User: Here are a target, the protein with UniProt accession A7UA95, and an 85-residue minibinder.

Target: ASLSLLSISDLVPDLQFIFFWMSNAIEILYFIQQKSPAYMQTIELMDDKAGSKESLLSATISANEEAMTILEEVIMYTFQQCVYYITKTLYVVLPGLLDCNPFGTEPSSEQCRRAAGVCVCAVCVMPEAVRRVVSVFQTTSDLLQQYQVHSEIQSQMFAYLFFFTNVSLFNQLIDKGPARGWFQRSRVLQIQASVKILLDWAKGAGHNHLAQKFFAKFCSTVTILASPPQQLSQMSWKALCAEHPSLKPVQLHRILTQYQLMAELGPLPIWQPSSEDEAYIYRTVDLLESFENH

Starting binder: DTSEELRKRIRELLLEAIRLMKEAYRLAREGNLEEAFELLKRAIELMTEALDIARELGDPYLIELAEKLLEMVEKLIELLKRELS

Modelled complex:
Amino acid sequence: ASLSLLSISDLVPDLQFIFFWMSNAIEILYFIQQKSPAYMQTIELMDDKAGSKESLLSATISANEEAMTILEEVIMYTFQQCVYYITKTLYVVLPGLLDCNPFGTEPSSEQCRRAAGVCVCAVCVMPEAVRRVVSVFQTTSDLLQQYQVHSEIQSQMFAYLFFFTNVSLFNQLIDKGPARGWFQRSRVLQIQASVKILLDWAKGAGHNHLAQKFFAKFCSTVTILASPPQQLSQMSWKALCAEHPSLKPVQLHRILTQYQLMAELGPLPIWQPSSEDEAYIYRTVDLLESFENH
Amino acid sequence: DTSEELRKRIRELLLEAIRLMKEAYRLAREGNLEEAFELLKRAIELMTEALDIARELGDPYLIELAEKLLEMVEKLIELLKRELS
């Protein structure tokens, strides 16, 4: 029952309510900020003068500041509530990206199934697991546009959603990948194809720069794992670190170790960490990322 | 000055209305929709009084602030009525 309630479509009424409160609080806060600068200037001038007028104007400024503080609290609380509901849904649907087969999957929508040969949209050939993830991002985008939420708040929200996606997929891959066979090359290529569908959505939606920045660790991981063995084995440790700065040395080392094992390149280390990185790797035991890094 | 006293009254009314809106939001998220509705109705009463006084003074900032707050609360009440039905 709770899993069926975590569908993004089931949460839309709650999200509409929250976005409505947030967008209106932003508009009122903006109005106070834009229309009240004369009071701040007047107070500064009256501070150079003495008397009771400064007391009355100070009370006016204090009331405006309290109103803005309350509105800022509402904005922050509503933002956190939106993110909570959206990321609860993402948490449930994201693991499917690691298990789906985008190459052999039948069309996932009824429209695509009944219209073979006439339906050519990317949504129509999308695996169901990928569709569920894209739907969360698309529904979020639609709601933000519907309520005309300020563009800076929209950017912050998508930055967090890409960060959350990044952490969730990376941690599951590192934690469960060996047991689930997710490091095998055929599996990695399927994961890469699934991730590309999400990245294409981000590009088309105008969020490519946010995905590049906040989804970087998982994407780098998949890029490394999908690389042909001859190509990857020719790259030095230093070159790999430079190409993939989103990965900590301990994370890169683990990924390369799994790559070497699954590509059957023998037991001898191919990539030699620098002595500084080797010391860091030796001391560091925590491979996983925190959802609270931002 | 009497006009400054009335401006103080207007600001106190609007600030209290904003506090009621914040509490109504909290109650609505907790599932207490009827209590949230009642707080929003009280907020409208305060904002309407503030708007009436602001119009008598001719203070365009306070008039527009009160009007924006009333518009927001009226829309919130519409949303809560939908959820109560």

Where do they meet?

Reply: The binder's first and third helices lie across a helical face of the target, where Phe17, Phe20, Trp21, Ile28, Phe31 and Ile70 offer nonpolar surface and Glu66 and Glu73 offer negative charge. All structures and outcomes here are computed, not measured. Each mutant is compared with the best design so far, called the parent.

User: What does Tyr25Ile + Lys68Leu do?

Reply: Binder Tyr25, in the first helix, touches target Phe17, Trp21, Tyr77 and Thr78; binder Lys68, in the third, touches target Phe31. Predicted affinity falls sharply. The mutant cannot be placed reliably, so contacts cannot show which replacement is responsible.

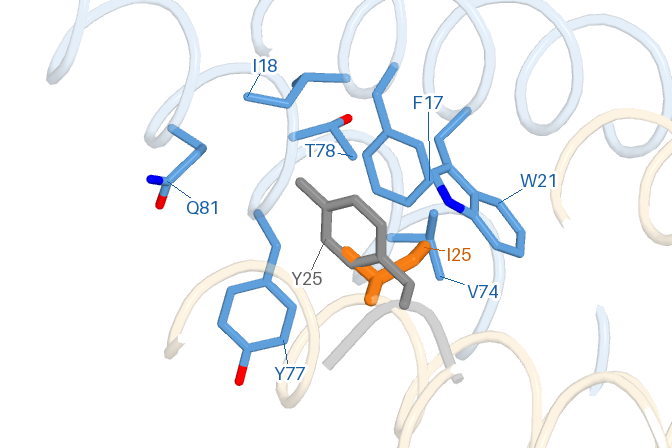
Tyr25Ile near target Phe17, Trp21 and Tyr77, with the old side chain gray, the new one orange and target residues blue. Each close-up shows one of several predicted models, with close polar atoms joined by dashes; the description keeps to bonds found in a majority of the models.

User: And Leu65Phe + Leu79Arg?

Reply: These third-helix leucines touch target Phe31 and Ile32, and Phe17 and Phe20, respectively. The modelled interface improves greatly, and this becomes the parent. Both new residues keep those partners, while binder Arg29 and Asp59 gain hydrogen bonds to target Gln81 and Tyr39. Phenylalanine may fill its site better, and arginine can lie along aromatic rings, but their effects are not separated.

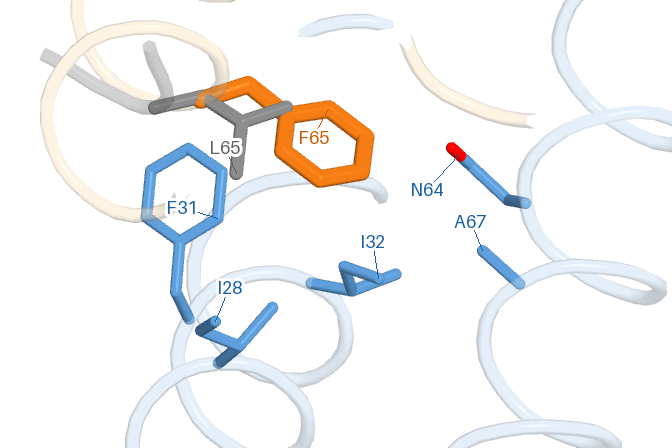
Leu65Phe beside target Ile28, Phe31 and Ile32.

User: What about Leu76Ile?

Reply: Binder Leu76 rests against target Phe20 and Trp21. Predicted affinity is about unchanged, so the parent stays. Isoleucine reaches both rings too, suggesting that branching matters little here.

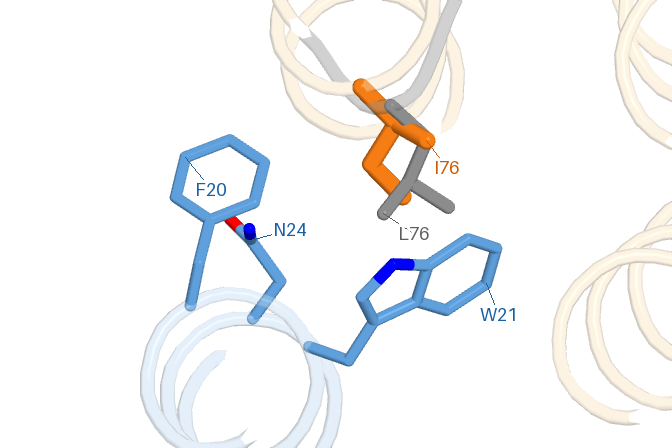
Leu76Ile beside target Phe20 and Trp21.

User: How does Arg11Phe + Tyr25Ile fare?

Reply: In the first helix, Arg11 touches target Ala59 and Ala63, and binder Tyr25 touches target Trp21 and Thr78. The mutant is level by the score and is not kept. The phenylalanine meets target Thr60 and Ala63, and the isoleucine meets target Phe17, Trp21 and Tyr77, so the tyrosine seems dispensable in this combination.

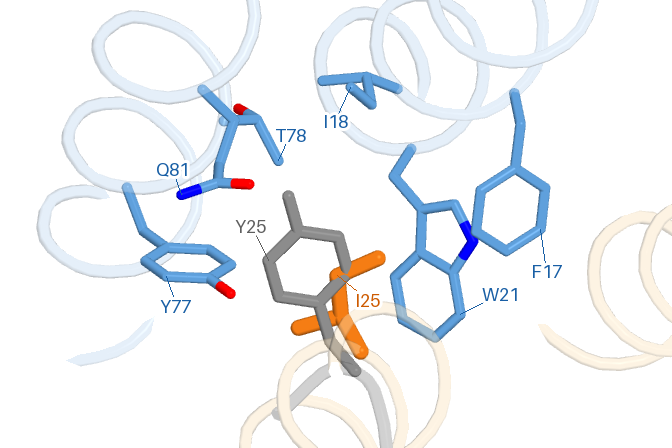
Tyr25Ile among target Phe17, Trp21 and Tyr77.

User: And Leu15Ile + Tyr25Ile?

Reply: Binder Leu15 lies against target Ala63, Glu66 and Ala67, with the tyrosine still on target Trp21 and Thr78. This mutant is far inferior by the score and is dropped. No dependable arrangement emerges to explain why, though position 25 may be sensitive to what changes with it.

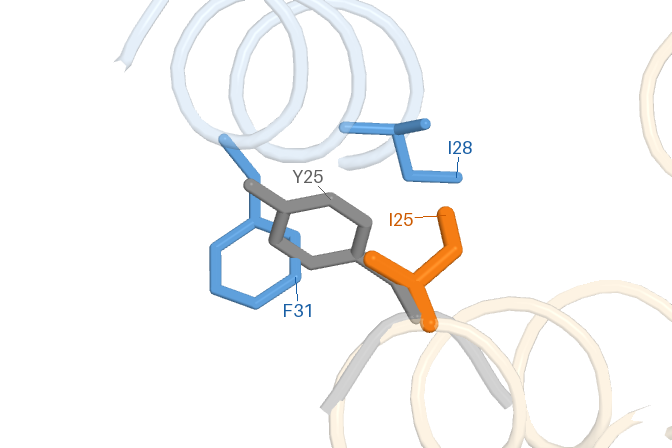
Tyr25Ile with target Ile28 and Phe31, the parent overlaid on the mutant's pose.

User: What happens with Ile18Leu + Arg26Lys + Lys68Leu?

Reply: Binder Ile18 touches target Ala67 and Ile70, binder Arg26 has no consistent partner, and binder Lys68 touches target Phe31 and forms a salt bridge with target Glu27. Predicted affinity holds steady, and the parent stays. Position 18 adds target Leu71, position 26 reaches target Tyr77, and position 68 covers target Glu27, Ile28 and Phe31. Extra packing may offset the lost salt bridge.

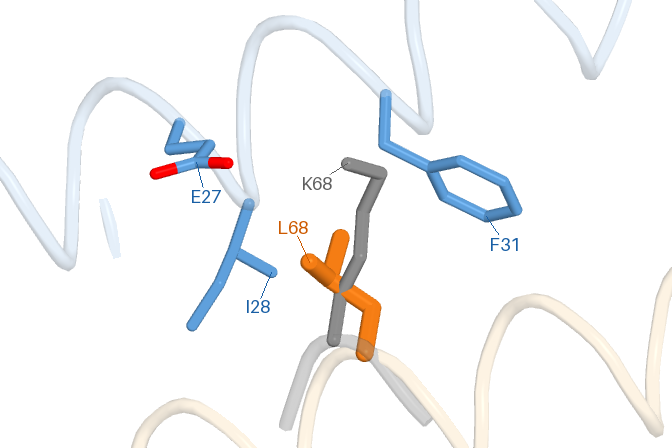
Lys68Leu beside target Glu27, Ile28 and Phe31.

User: What about Arg11Leu + Tyr25Ile?

Reply: The arginine sits on target Ala59 and Ala63, the tyrosine on target Trp21 and Thr78. Predicted affinity is slightly higher, and both replacements carry forward. Binder Leu11 meets target Thr60 and Ala63, and binder Ile25 meets target Trp21 and Tyr77. Only position 11 distinguishes this from Arg11Phe + Tyr25Ile, so leucine may fit those small target residues a little better than a rigid ring does.

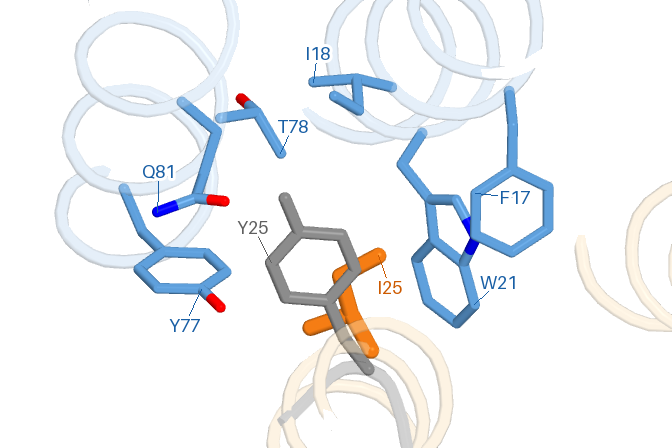
Tyr25Ile near target Trp21, Tyr77 and Thr78.

User: Does Met72Ala matter?

Reply: This third-helix methionine touches target Asn24 and Ile28. The modelled interface is about as good, and the parent stays. Alanine retains only target Asn24, suggesting that the long side chain contributes little.

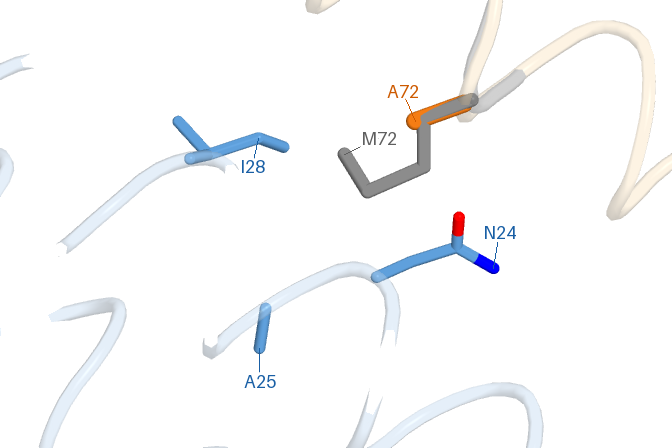
Met72Ala beside target Asn24 and Ile28.

User: And Leu15Ile + Leu76Met?

Reply: Binder Leu15 touches target Glu66 and Ala67, and binder Leu76 touches target Phe20 and Trp21. Predicted affinity hardly moves, so neither is kept. Both positions hold their partners, and the isoleucine adds target Ala63. Isoleucines at 15 and 25 are thus tolerated together now, perhaps because position 11 has changed.

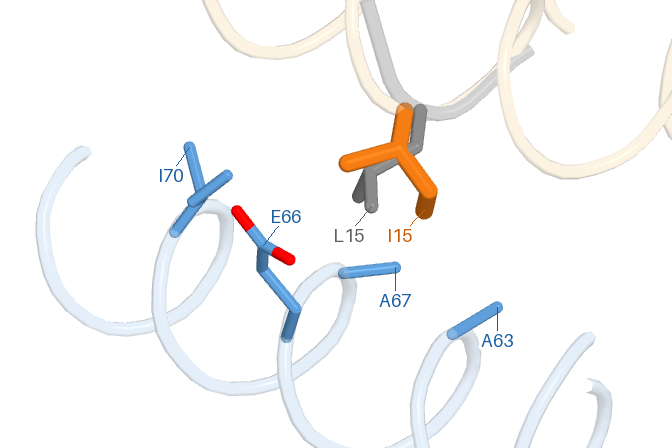
Leu15Ile beside target Ala63, Glu66 and Ala67.

User: What does Glu12Lys + Lys22Ala + Met72Ala do?

Reply: Binder Glu12 has no regular partner. Binder Lys22 lies across target Ile70 and Val74 and pairs with target Glu73, while the methionine touches target Asn24 and Ile28. The mutant roughly ties by the score, leaving the parent in place. Position 12 stays free, position 22 loses its salt bridge and only grazes the target, and position 72 keeps both neighbours. That salt bridge appears nonessential.

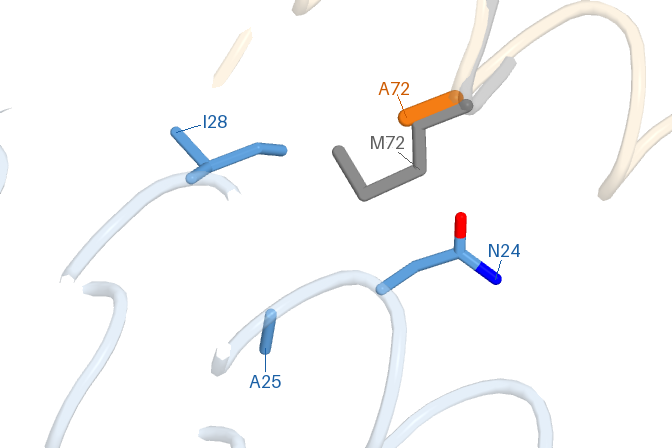
Met72Ala near target Asn24, Ala25 and Ile28.

User: How about Leu15Ile + Ile25Leu + Lys68Leu?

Reply: Position 15 touches target Glu66 and Ala67, position 25 touches target Trp21 and Tyr77, and the lysine pairs with target Glu27 while resting on target Phe31. The combination is predicted to stabilize the complex slightly and becomes the parent. Binder Ile15 adds target Ala63, binder Leu25 keeps both rings, and binder Leu68 lies against target Glu27, Ile28 and Phe31. Broader nonpolar coverage may help, though no single replacement can be credited.

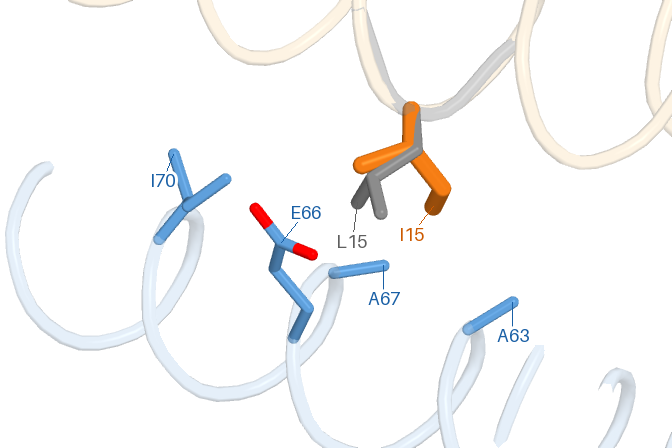
Leu15Ile near target Ala63, Ala67 and Ile70.

User: And Glu4Thr + Ile15Met?

Reply: Early in the binder's first helix, Glu4 touches target Ser52 and Leu56; binder Ile15 touches target Ala63, Glu66 and Ala67. The modelled interface deteriorates, so the parent stays. Threonine adds a hydrogen bond to target Ser52, but methionine loses target Glu66, and binder Ala28 and Arg29 lose target Phe17. The helix may shift, with either replacement a possible cause.

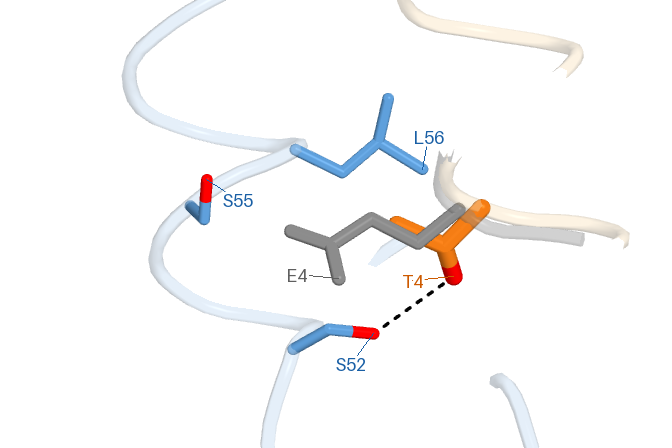
Glu4Thr beside target Ser52, Ser55 and Leu56.

User: What about Ile18Leu + Met21Phe + Phe37Glu?

Reply: Binder Ile18 touches target Ile70 and Leu71, binder Met21 just brushes target Trp21 and Ile28, and Phe37, in the binder's second helix, makes no lasting target contact. Predicted affinity is similar, and nothing carries forward. The leucine adds target Ala67, the new ring meets target Trp21, Ala25 and Val74, and the glutamate stays unengaged. Contacts lost by binder Leu68 and Met72 may cancel these gains.

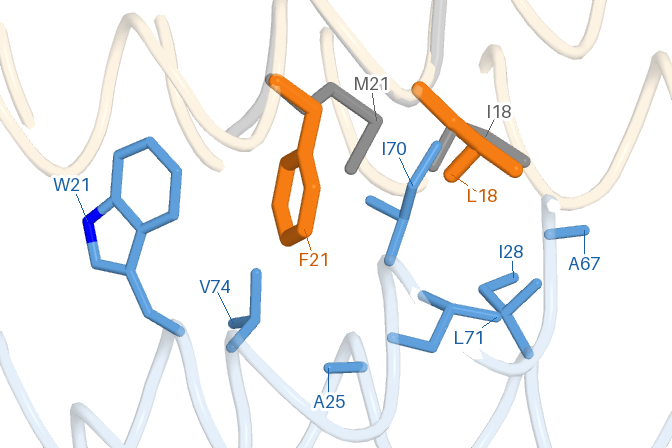
Ile18Leu + Met21Phe among target Trp21, Ile70, Leu71 and Val74.

User: How does Lys75Arg + Leu76Met fare?

Reply: Both old residues touch target Phe20, and the leucine also touches target Trp21. By the score it is a draw, so the parent stays. Those contacts persist, arginine adds a salt bridge to target Glu27, and methionine reaches target Asn24. The charge pair may barely repay the cost of shedding water.

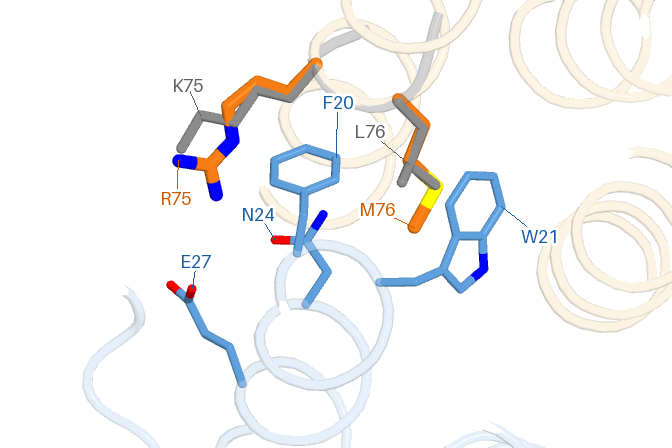
Lys75Arg + Leu76Met beside target Phe20, Trp21, Asn24 and Glu27.

User: And Ile18Leu + Lys75Arg?

Reply: The isoleucine sits on target Ile70 and Leu71, the lysine on target Phe20. Predicted affinity is essentially the same, and the parent remains. Leucine adds target Ala67, while arginine gains a hydrogen bond to target Asn24 and a salt bridge to target Glu27. Binder Leu68 and Met72 lose that glutamate, so contacts may simply be traded.

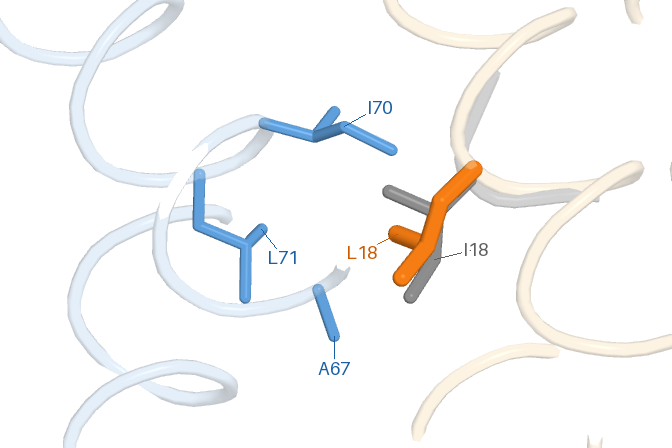
Ile18Leu beside target Ala67, Ile70 and Leu71.

User: Which design is best overall?

Reply: It carries Arg11Leu + Leu15Ile + Tyr25Leu + Leu65Phe + Lys68Leu + Leu79Arg, and its predicted affinity is far higher than the starting binder's.

Final binder: DTSEELRKRILELLIEAIRLMKEALRLAREGNLEEAFELLKRAIELMTEALDIARELGDPYLIEFAELLLEMVEKLIERLKRELS

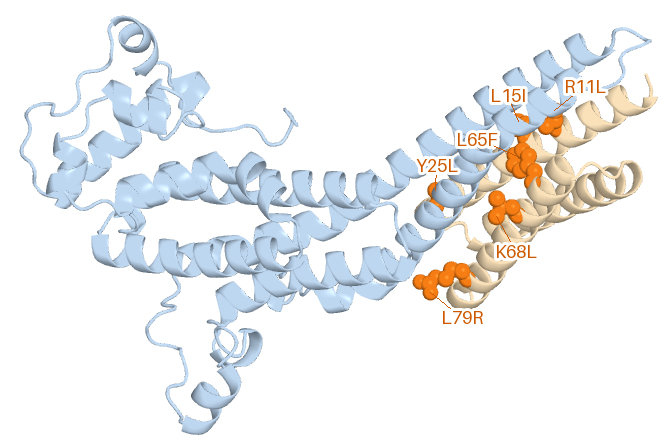
The final complex, with the target pale blue, the binder pale orange and side chains that differ from the start as orange spheres.

User: What does this target want from a binder?

Reply: The predictions favor broad nonpolar coverage from two helices. The largest gain comes jointly from binder Phe65, against target Phe31 and Ile32, and binder Arg79, along target Phe17 and Phe20. Smaller gains accompany combinations of medium aliphatic residues: positions 11 and 15 around target Ala63, position 25 on target Trp21 and Tyr77, and position 68 on target Ile28 and Phe31. Polar contacts accompany this packing, including binder Arg19 with target Glu66 and binder Arg29 with target Gln81 and Tyr85, though neither arginine is tested.

Binder positions 18, 72 and 76 tolerate the nonpolar alternatives tried, and mutants with extra contacts at 21 or 75 bring no predicted gain. The predictions disfavor Glu4Thr + Ile15Met, and strongly disfavor both mutants that place isoleucine at 25 while retaining binder Arg11, so first-helix replacements are best judged in combination.